# Fitting an antibody Fv to the helices of YgiN

The starting design is an antibody Fv that sits on a mostly helical patch of the quinol monooxygenase YgiN from Pseudomonadota. Every structure and binding effect here comes from computation, with nothing measured.

Target sequence: MITRYAMFEGRLKDGKTQAFRDGIRDRLVPILKTFDGVLEVSIAFTNERDEGAPDLPLILAVSYPDVDTMRAALASPAREHAIEVTGEIFAECFDGHIHHHVTERTAYPV

Starting design: VH: QVQLVQSGAEVKKPGSSVKVSCKASGYGVKYFVISWVRQAPGQGLEWIGGIALIFEPTNYNAKFQGRVTITVDKSTTTAYMELSSLRSEDTAVYFCARMRVLSLDDKGHVWGQGTTVTVSS VL: DIQMTQSPSSLSASVGDRVTITCKASQSVGSELAWYQQKPGKAPKFLIYAASNRASGVPDRFSGSGSGTDFTLTISSLQPEDFATYFCQQIKYFPTTFGQGTKLEIK

In silico complex, binder last:
Amino acid sequence: MITRYAMFEGRLKDGKTQAFRDGIRDRLVPILKTFDGVLEVSIAFTNERDEGAPDLPLILAVSYPDVDTMRAALASPAREHAIEVTGEIFAECFDGHIHHHVTERTAYPV
Amino acid sequence: QVQLVQSGAEVKKPGSSVKVSCKASGYGVKYFVISWVRQAPGQGLEWIGGIALIFEPTNYNAKFQGRVTITVDKSTTTAYMELSSLRSEDTAVYFCARMRVLSLDDKGHVWGQGTTVTVSS
Amino acid sequence: DIQMTQSPSSLSASVGDRVTITCKASQSVGSELAWYQQKPGKAPKFLIYAASNRASGVPDRFSGSGSGTDFTLTISSLQPEDFATYFCQQIKYFPTTFGQGTKLEIK
Repeated sequence: MITRYAMFEGRLKDGKTQAFRDGIRDRLVPILKTFDGVLEVSIAFTNERDEGAPDLPLILAVSYPDVDTMRAALASPAREHAIEVTGEIFAECFDGHIHHHVTERTAYPV
Repeated sequence: QVQLVQSGAEVKKPGSSVKVSCKASGYGVKYFVISWVRQAPGQGLEWIGGIALIFEPTNYNAKFQGRVTITVDKSTTTAYMELSSLRSEDTAVYFCARMRVLSLDDKGHVWGQGTTVTVSS
Repeated sequence: DIQMTQSPSSLSASVGDRVTITCKASQSVGSELAWYQQKPGKAPKFLIYAASNRASGVPDRFSGSGSGTDFTLTISSLQPEDFATYFCQQIKYFPTTFGQGTKLEIK
């Protein structure tokens, strides 16, 4: 399974933690779920981090069956919409940047 | 309150280039995706391409055979569309537009006024 | 590329009439379908998004329906200002493509 992680590195604006989390959940995630061939969208909001660790208010993951499916989804109109909504959330709530890691992800259910 | 304002009409000779500007103004415009669409006289609409203003990824219609370049000036929130190797069939009204790609809400669908480009000998 | 075929190409109708315009996609576009109104010499005006949702400020006499490949725009009671050209657009895949248009004329 191919999982593209988006690390939101930076700082939430004062008083904007809930607005950021609401924006991601209610505005961005629905768009990502419309990507062709998407298997899973997951979000992880950071509550605690180790001292000295990068500040990552959000770790977002989108999973695809293969690289070609991921590549097609990223070359689609849905991605343009996701970019716009992300920019709107940044303007209101977040000072930072996003970096991505395309991974081979394996889950081990217990 | 959101506006897209385009540059003025152009008359061009075959083989030349044209560069049309589209200035976005209003709240939140720096995060827009700006698309370019043309309409030949008496014809329908044709999508040329688009650019996200903040991250600059571009998508192009392959029909234009690499003749189109879409760019942005982030400091003025202005998109540009340059079409090279002009032909008479490129005569059209060229629009810039913010077209919401996925319509989960209708915030800020807006079109520029159009720029007439005439290509003639 | 996804072809969008509108029917009819033109339509004559009277004020107060109910009209229906159809749009067929060459392959499924889900609900990623918009409708536009265009008057001569003007930029298109956005009417319907996601196949069935009216844009802000659009009168409720305009409605859209459909999914997949078959879509319909309905105007329930024509007004004088509704005489224009209407077209659909699929926004599921690049290149995004438009129907050829339906010209709605006064009878």

Numbering runs sequentially along each chain. I label antibody residues heavy or light, and unlabelled residues are the target's.

At the centre, heavy Arg98 and heavy Arg100 form salt bridges with Glu84 and Glu88. Heavy Tyr31 covers Gly87 and Ala91, light Phe94 lies against Pro77 and its neighbours, and light Lys92 pairs with Asp36.

## The Pro77 patch and the heavy loops

Design 1 changes heavy Val101 to Leu and light Phe94 to Met. The valine touches Pro77 and His81, and the phenylalanine covers Ala75, Ser76, Pro77 and Glu80. Predicted affinity is greatly diminished versus the start. No reliable pose emerges, so contacts cannot tell us which substitution is responsible.

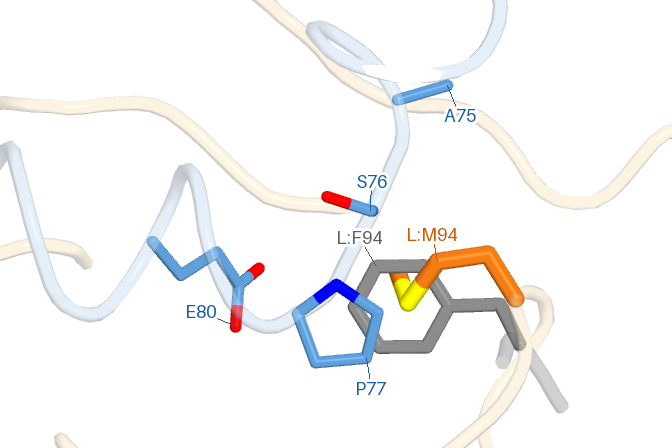
Light Phe94 to Met beside Ala75, Ser76, Pro77 and Glu80, with the old side chain gray, the new one orange and target residues blue. Only one of the repeated predictions is pictured each time, with dashes for its possible hydrogen bonds; the text counts only contacts that most of the models share.

Design 2 changes light Tyr93, which hydrogen-bonds to Asp36, to Ile, and light Phe94, on the Pro77 patch, to Ser. The way I see it, this is a large predicted loss for binding. The Fv cannot be placed with confidence, plausibly because a hydrogen bond and a broad packing surface go together.

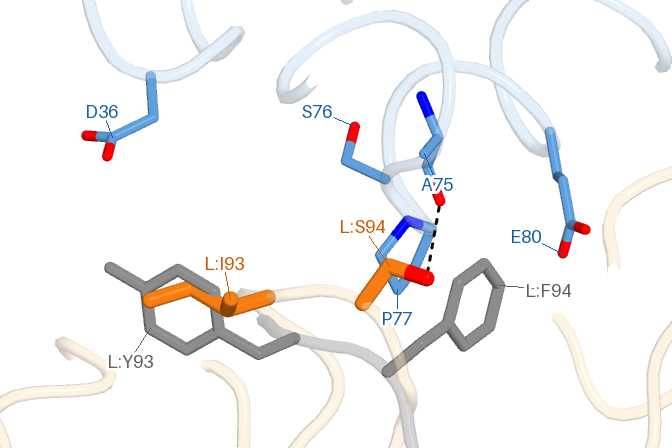
Light Tyr93 to Ile and light Phe94 to Ser, near Asp36, Pro77 and Glu80.

Design 3 changes heavy Ile54, which has no stable contact, to Phe, and heavy Val101, against Pro77 and His81, to Leu. Under this pair, computed affinity goes up, making it the running best. Heavy Phe54 reaches Gly87 and Phe90, while the leucine makes no lasting contact. Glycine leaves room for a ring to lie against the helix, which may explain the gain, though neither substitution is tested alone.

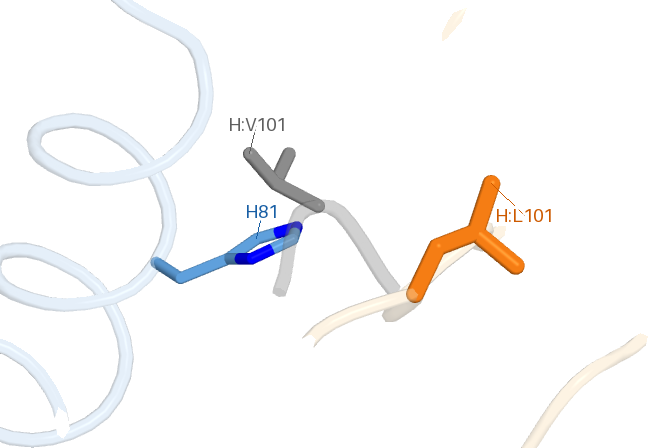
Heavy Val101 to Leu near His81, with the old binder laid onto the new pose.

Design 4 changes heavy Met99, with no regular target partner, to Ser, and light Phe94, over Pro77, to Arg. Modelled affinity falls far below the running best. There is no trustworthy pose, but nearby Glu80 apparently does not make a positive charge enough to replace the ring.

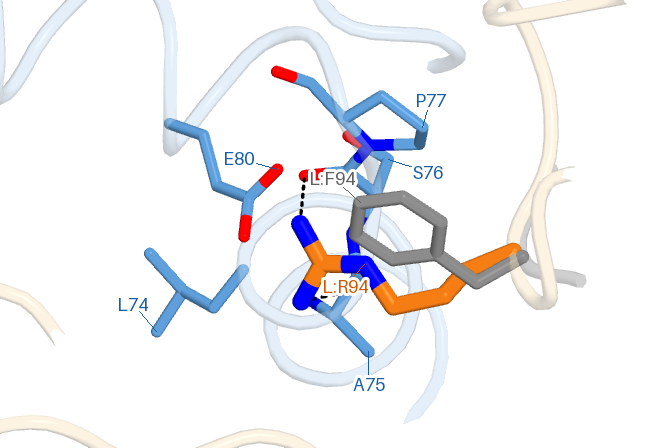
Light Phe94 to Arg among Leu74, Ala75, Ser76, Pro77 and Glu80.

Design 5 returns heavy Phe54, on Gly87 and Phe90, to Ile, and changes light Phe94, on the Pro77 patch, to Ile. I read the prediction as a large loss for binding. The pose is again uncertain. Both sites stay hydrophobic, so I suspect ring shape matters at one or both.

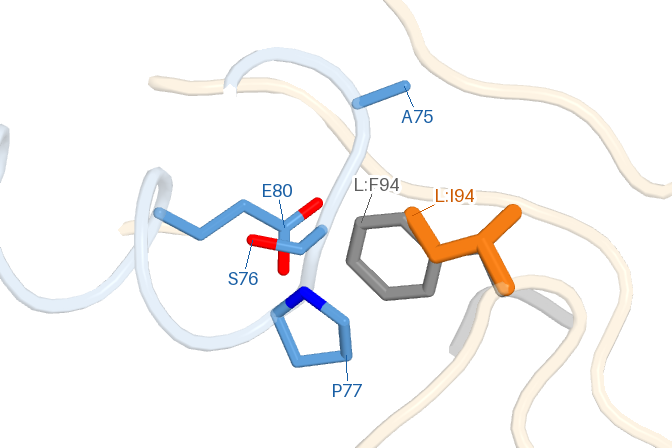
Light Phe94 to Ile beside Ala75, Ser76, Pro77 and Glu80.

## The third heavy loop at His81

Design 6 changes heavy Leu102, which touches Ile31, Ala78 and His81, to Gly, and heavy Leu104, which touches Pro30, to Pro. With these substitutions, expected affinity goes up sharply, and this becomes the running best.

The glycine backbone hydrogen-bonds to His81, and both the proline and heavy Ser103 rest against that histidine. Heavy Tyr31 gains Phe90 and heavy Pro57 gains Arg79, although heavy Arg100 stops packing against His81 and light Lys92 loses its salt bridge. Glycine permits unusual backbone angles and proline restricts them, so together they may shape the loop around His81.

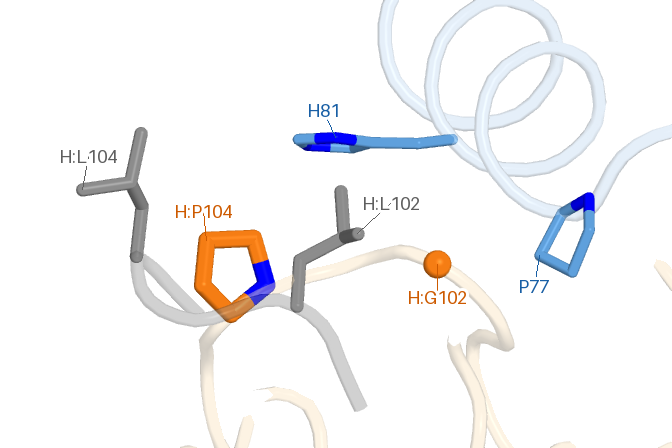
Heavy Leu102 to Gly and heavy Leu104 to Pro near Pro77 and His81, with the old binder overlaid on the new pose.

## Along the helix from Glu80 to Ala91

Design 7 changes heavy Tyr31, covering Gly87, Phe90 and Ala91, to Ile, and light Ile91, grazing Pro77, to Glu. Predicted affinity is much diminished versus the running best. Heavy Ile31 meets only Gly87 and Glu88, and heavy Phe55 leaves Thr86 and Phe90. The glutamate still just grazes Pro77. Thinner packing and added negative charge near an acidic surface could both contribute.

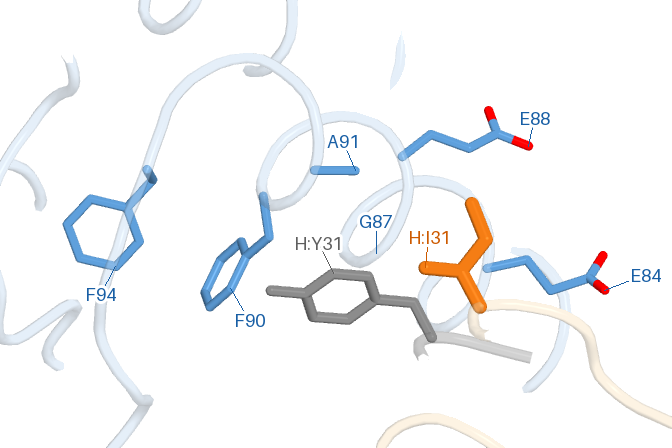
Heavy Tyr31 to Ile facing Gly87, Glu88, Phe90 and Ala91.

Design 8 changes heavy Tyr31, on that same patch, to Trp, and heavy Asn59, brushing Leu74 and Ala75, to Met. As I see it, this is a major computed loss. Tryptophan keeps the tyrosine's partners and methionine rests on Ala75, but heavy Phe55 loses Thr86, Gly87 and Phe90. The extra bulk may displace the second heavy loop, with new contacts from heavy Phe54 and heavy Thr58 failing to compensate.

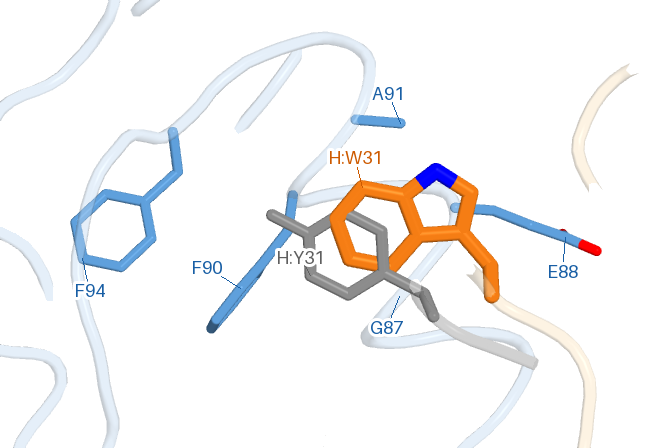
Heavy Tyr31 to Trp facing Gly87, Glu88, Phe90 and Ala91.

Design 9 changes heavy Phe32, which skims Glu84, to Leu, and heavy Asp105, with no persistent contact, to Glu. Under this pair, modelled affinity holds about steady, and neither is carried forward. Neighbouring contacts shuffle, but both new residues remain peripheral, which probably explains the tolerance.

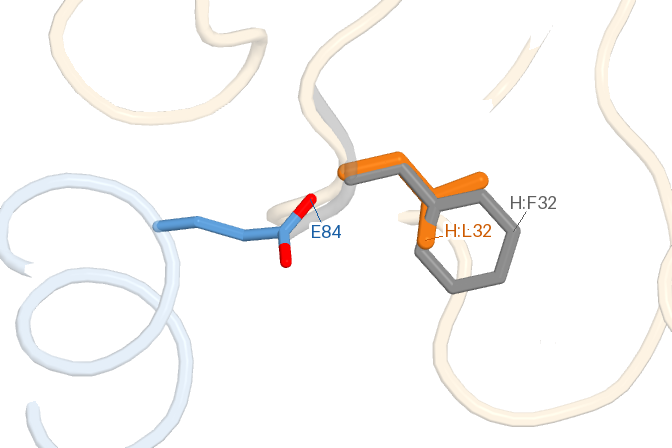
Heavy Phe32 to Leu near Glu84, with the old binder overlaid on the new pose.

Design 10 changes heavy Arg98, salt-bridged to Glu84, to Tyr, and heavy Leu101 to Thr. In the running best, that leucine lies against Glu80 and hydrogen-bonds to it through its backbone. Expected affinity ends up far lower. Tyrosine touches Glu84 without pairing its charge, and threonine only brushes Pro77 and His81. Weakening the hold on both glutamates likely outweighs the contacts regained at His81 and Asp36.

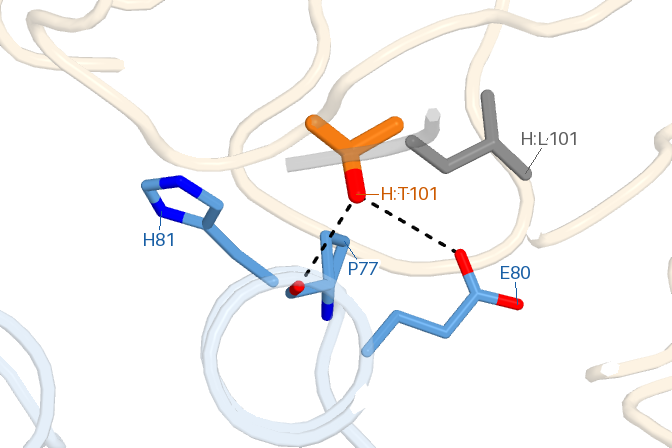
Heavy Leu101 to Thr near Pro77, Glu80 and His81.

Design 11 changes heavy Val33, against Glu80 and Glu84, to Ile, and heavy Phe55, against Ile83, Thr86, Gly87, Phe90 and Ile98, to Trp. To me, this is a large predicted loss for binding. Isoleucine keeps the valine's contacts, including a backbone hydrogen bond to Glu84, and adds Ile83. Tryptophan loses only Gly87, and heavy Pro57 leaves Arg79. These modest changes do not explain so large a drop.

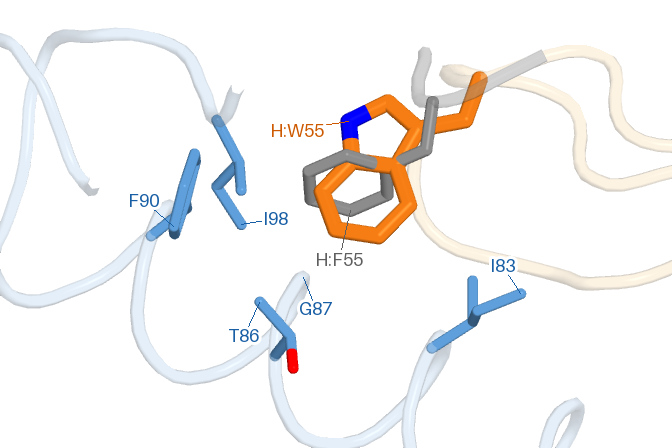
Heavy Phe55 to Trp among Ile83, Thr86, Gly87, Phe90 and Ile98.

Design 12 changes heavy Tyr31, over Gly87, Phe90 and Ala91, to Met, and returns heavy Leu101, on Glu80, to Val. Here computed affinity goes down steeply. The pose shifts, methionine misses Ala91, and valine hardly reaches His81. Heavy Phe55 loses Thr86 and Phe90, as in both earlier designs replacing heavy Tyr31, suggesting that the tyrosine helps seat it.

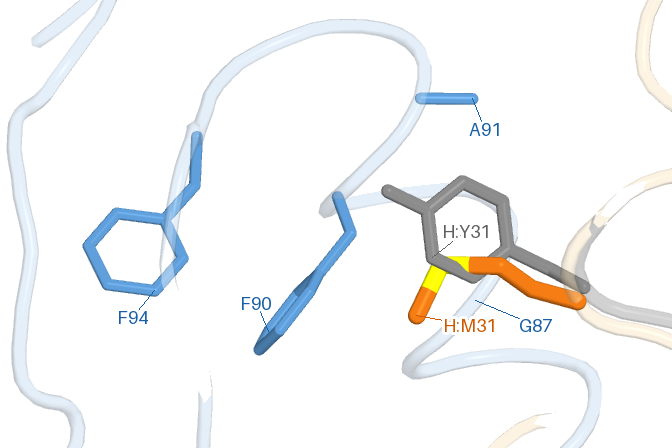
Heavy Tyr31 to Met beside Gly87, Phe90 and Ala91.

## Ile83 and the polar centre

Design 13 changes heavy Pro57, on Arg79, to Ile, and light Glu32, with no consistent contact, to Tyr. Predicted affinity improves over the running best, and both substitutions are kept. Isoleucine settles on Ile83, which heavy Phe55 gives up, and tyrosine lightly meets Thr34. Heavy Phe54 gains Gly87 and Ala91 as heavy Tyr31 trades Phe90 and Ala91 for Glu88. The benefit could come from redistributed packing, from removing a negative charge, or both.

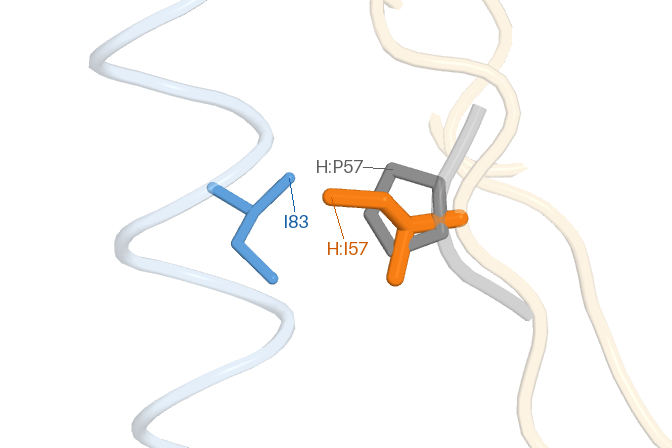
Heavy Pro57 to Ile at Ile83, with the old binder overlaid on the new pose.

Design 14 changes heavy Gly102, whose backbone bonds to His81, to Asp, and light Phe94, on Ser76, Pro77 and Glu80, to Tyr. I see a large loss in modelled binding. Tyrosine preserves the packing and adds a hydrogen bond to Glu80, but aspartate loses the backbone bond and heavy Ser103 leaves His81. That points toward the disturbed heavy loop, without clearing the tyrosine.

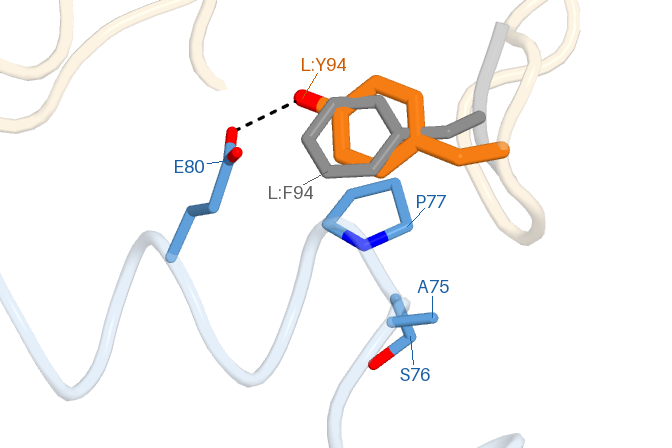
Light Phe94 to Tyr beside Ala75, Ser76, Pro77 and Glu80.

Design 15 changes heavy Asn59, now hydrogen-bonded to Glu80, to Leu, and heavy Arg100, salt-bridged to Glu84, to Ser. Under these substitutions, expected affinity goes far down. Neither new residue keeps a target contact, probably because leucine's side chain cannot hydrogen-bond and serine is short and uncharged.

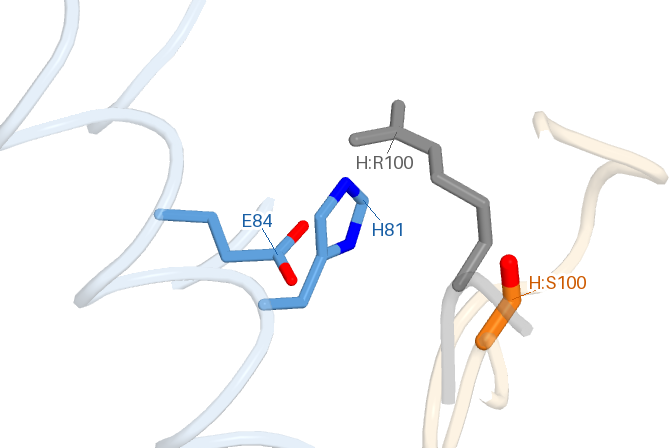
Heavy Arg100 to Ser near His81 and Glu84.

## What YgiN wants from a binder

Design 13 is the best overall, predicted to bind far better than the start. It carries Phe54, Ile57, Leu101, Gly102 and Pro104 on the heavy chain and Tyr32 on the light.

Final design: VH: QVQLVQSGAEVKKPGSSVKVSCKASGYGVKYFVISWVRQAPGQGLEWIGGIALFFEITNYNAKFQGRVTITVDKSTTTAYMELSSLRSEDTAVYFCARMRLGSPDDKGHVWGQGTTVTVSS VL: DIQMTQSPSSLSASVGDRVTITCKASQSVGSYLAWYQQKPGKAPKFLIYAASNRASGVPDRFSGSGSGTDFTLTISSLQPEDFATYFCQQIKYFPTTFGQGTKLEIK

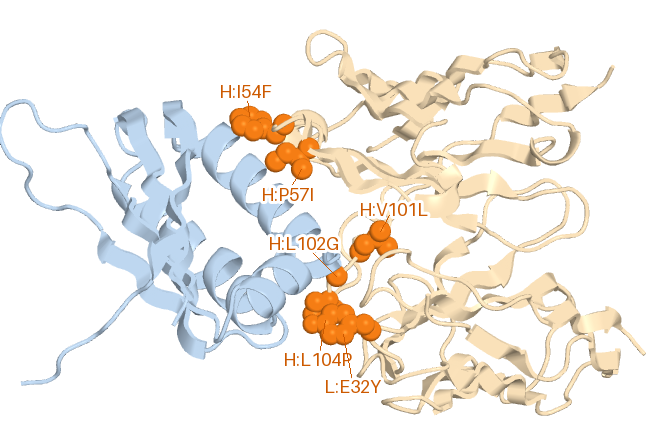
The final complex, with the target pale blue, the binder pale orange and side chains that differ from the start as orange spheres.

The substitutions all come in pairs, so preferences at single positions are inferences. The predictions favor a polar centre, with heavy Arg98 and heavy Arg100 pairing with Glu84, heavy Asn59 bonding to Glu80, and compact heavy Val33 against both acids. At His81, they favor close backbone contact from a loop carrying heavy Gly102 and heavy Pro104.

Around that centre, they favor aromatic and hydrophobic cover: heavy Tyr31, heavy Phe54 and heavy Phe55 around Gly87, heavy Ile57 on Ile83, and light Phe94 over Pro77. Light Lys92 and light Tyr93 supply polar partners for Asp36.

The predictions disfavor stripping the glutamates of their partners, adding acidic side chains near Pro77 or His81, and enlarging the rings near Gly87 to tryptophan. Above all, they favor keeping a ring at light position 94, since every design without one lacks a reliable pose.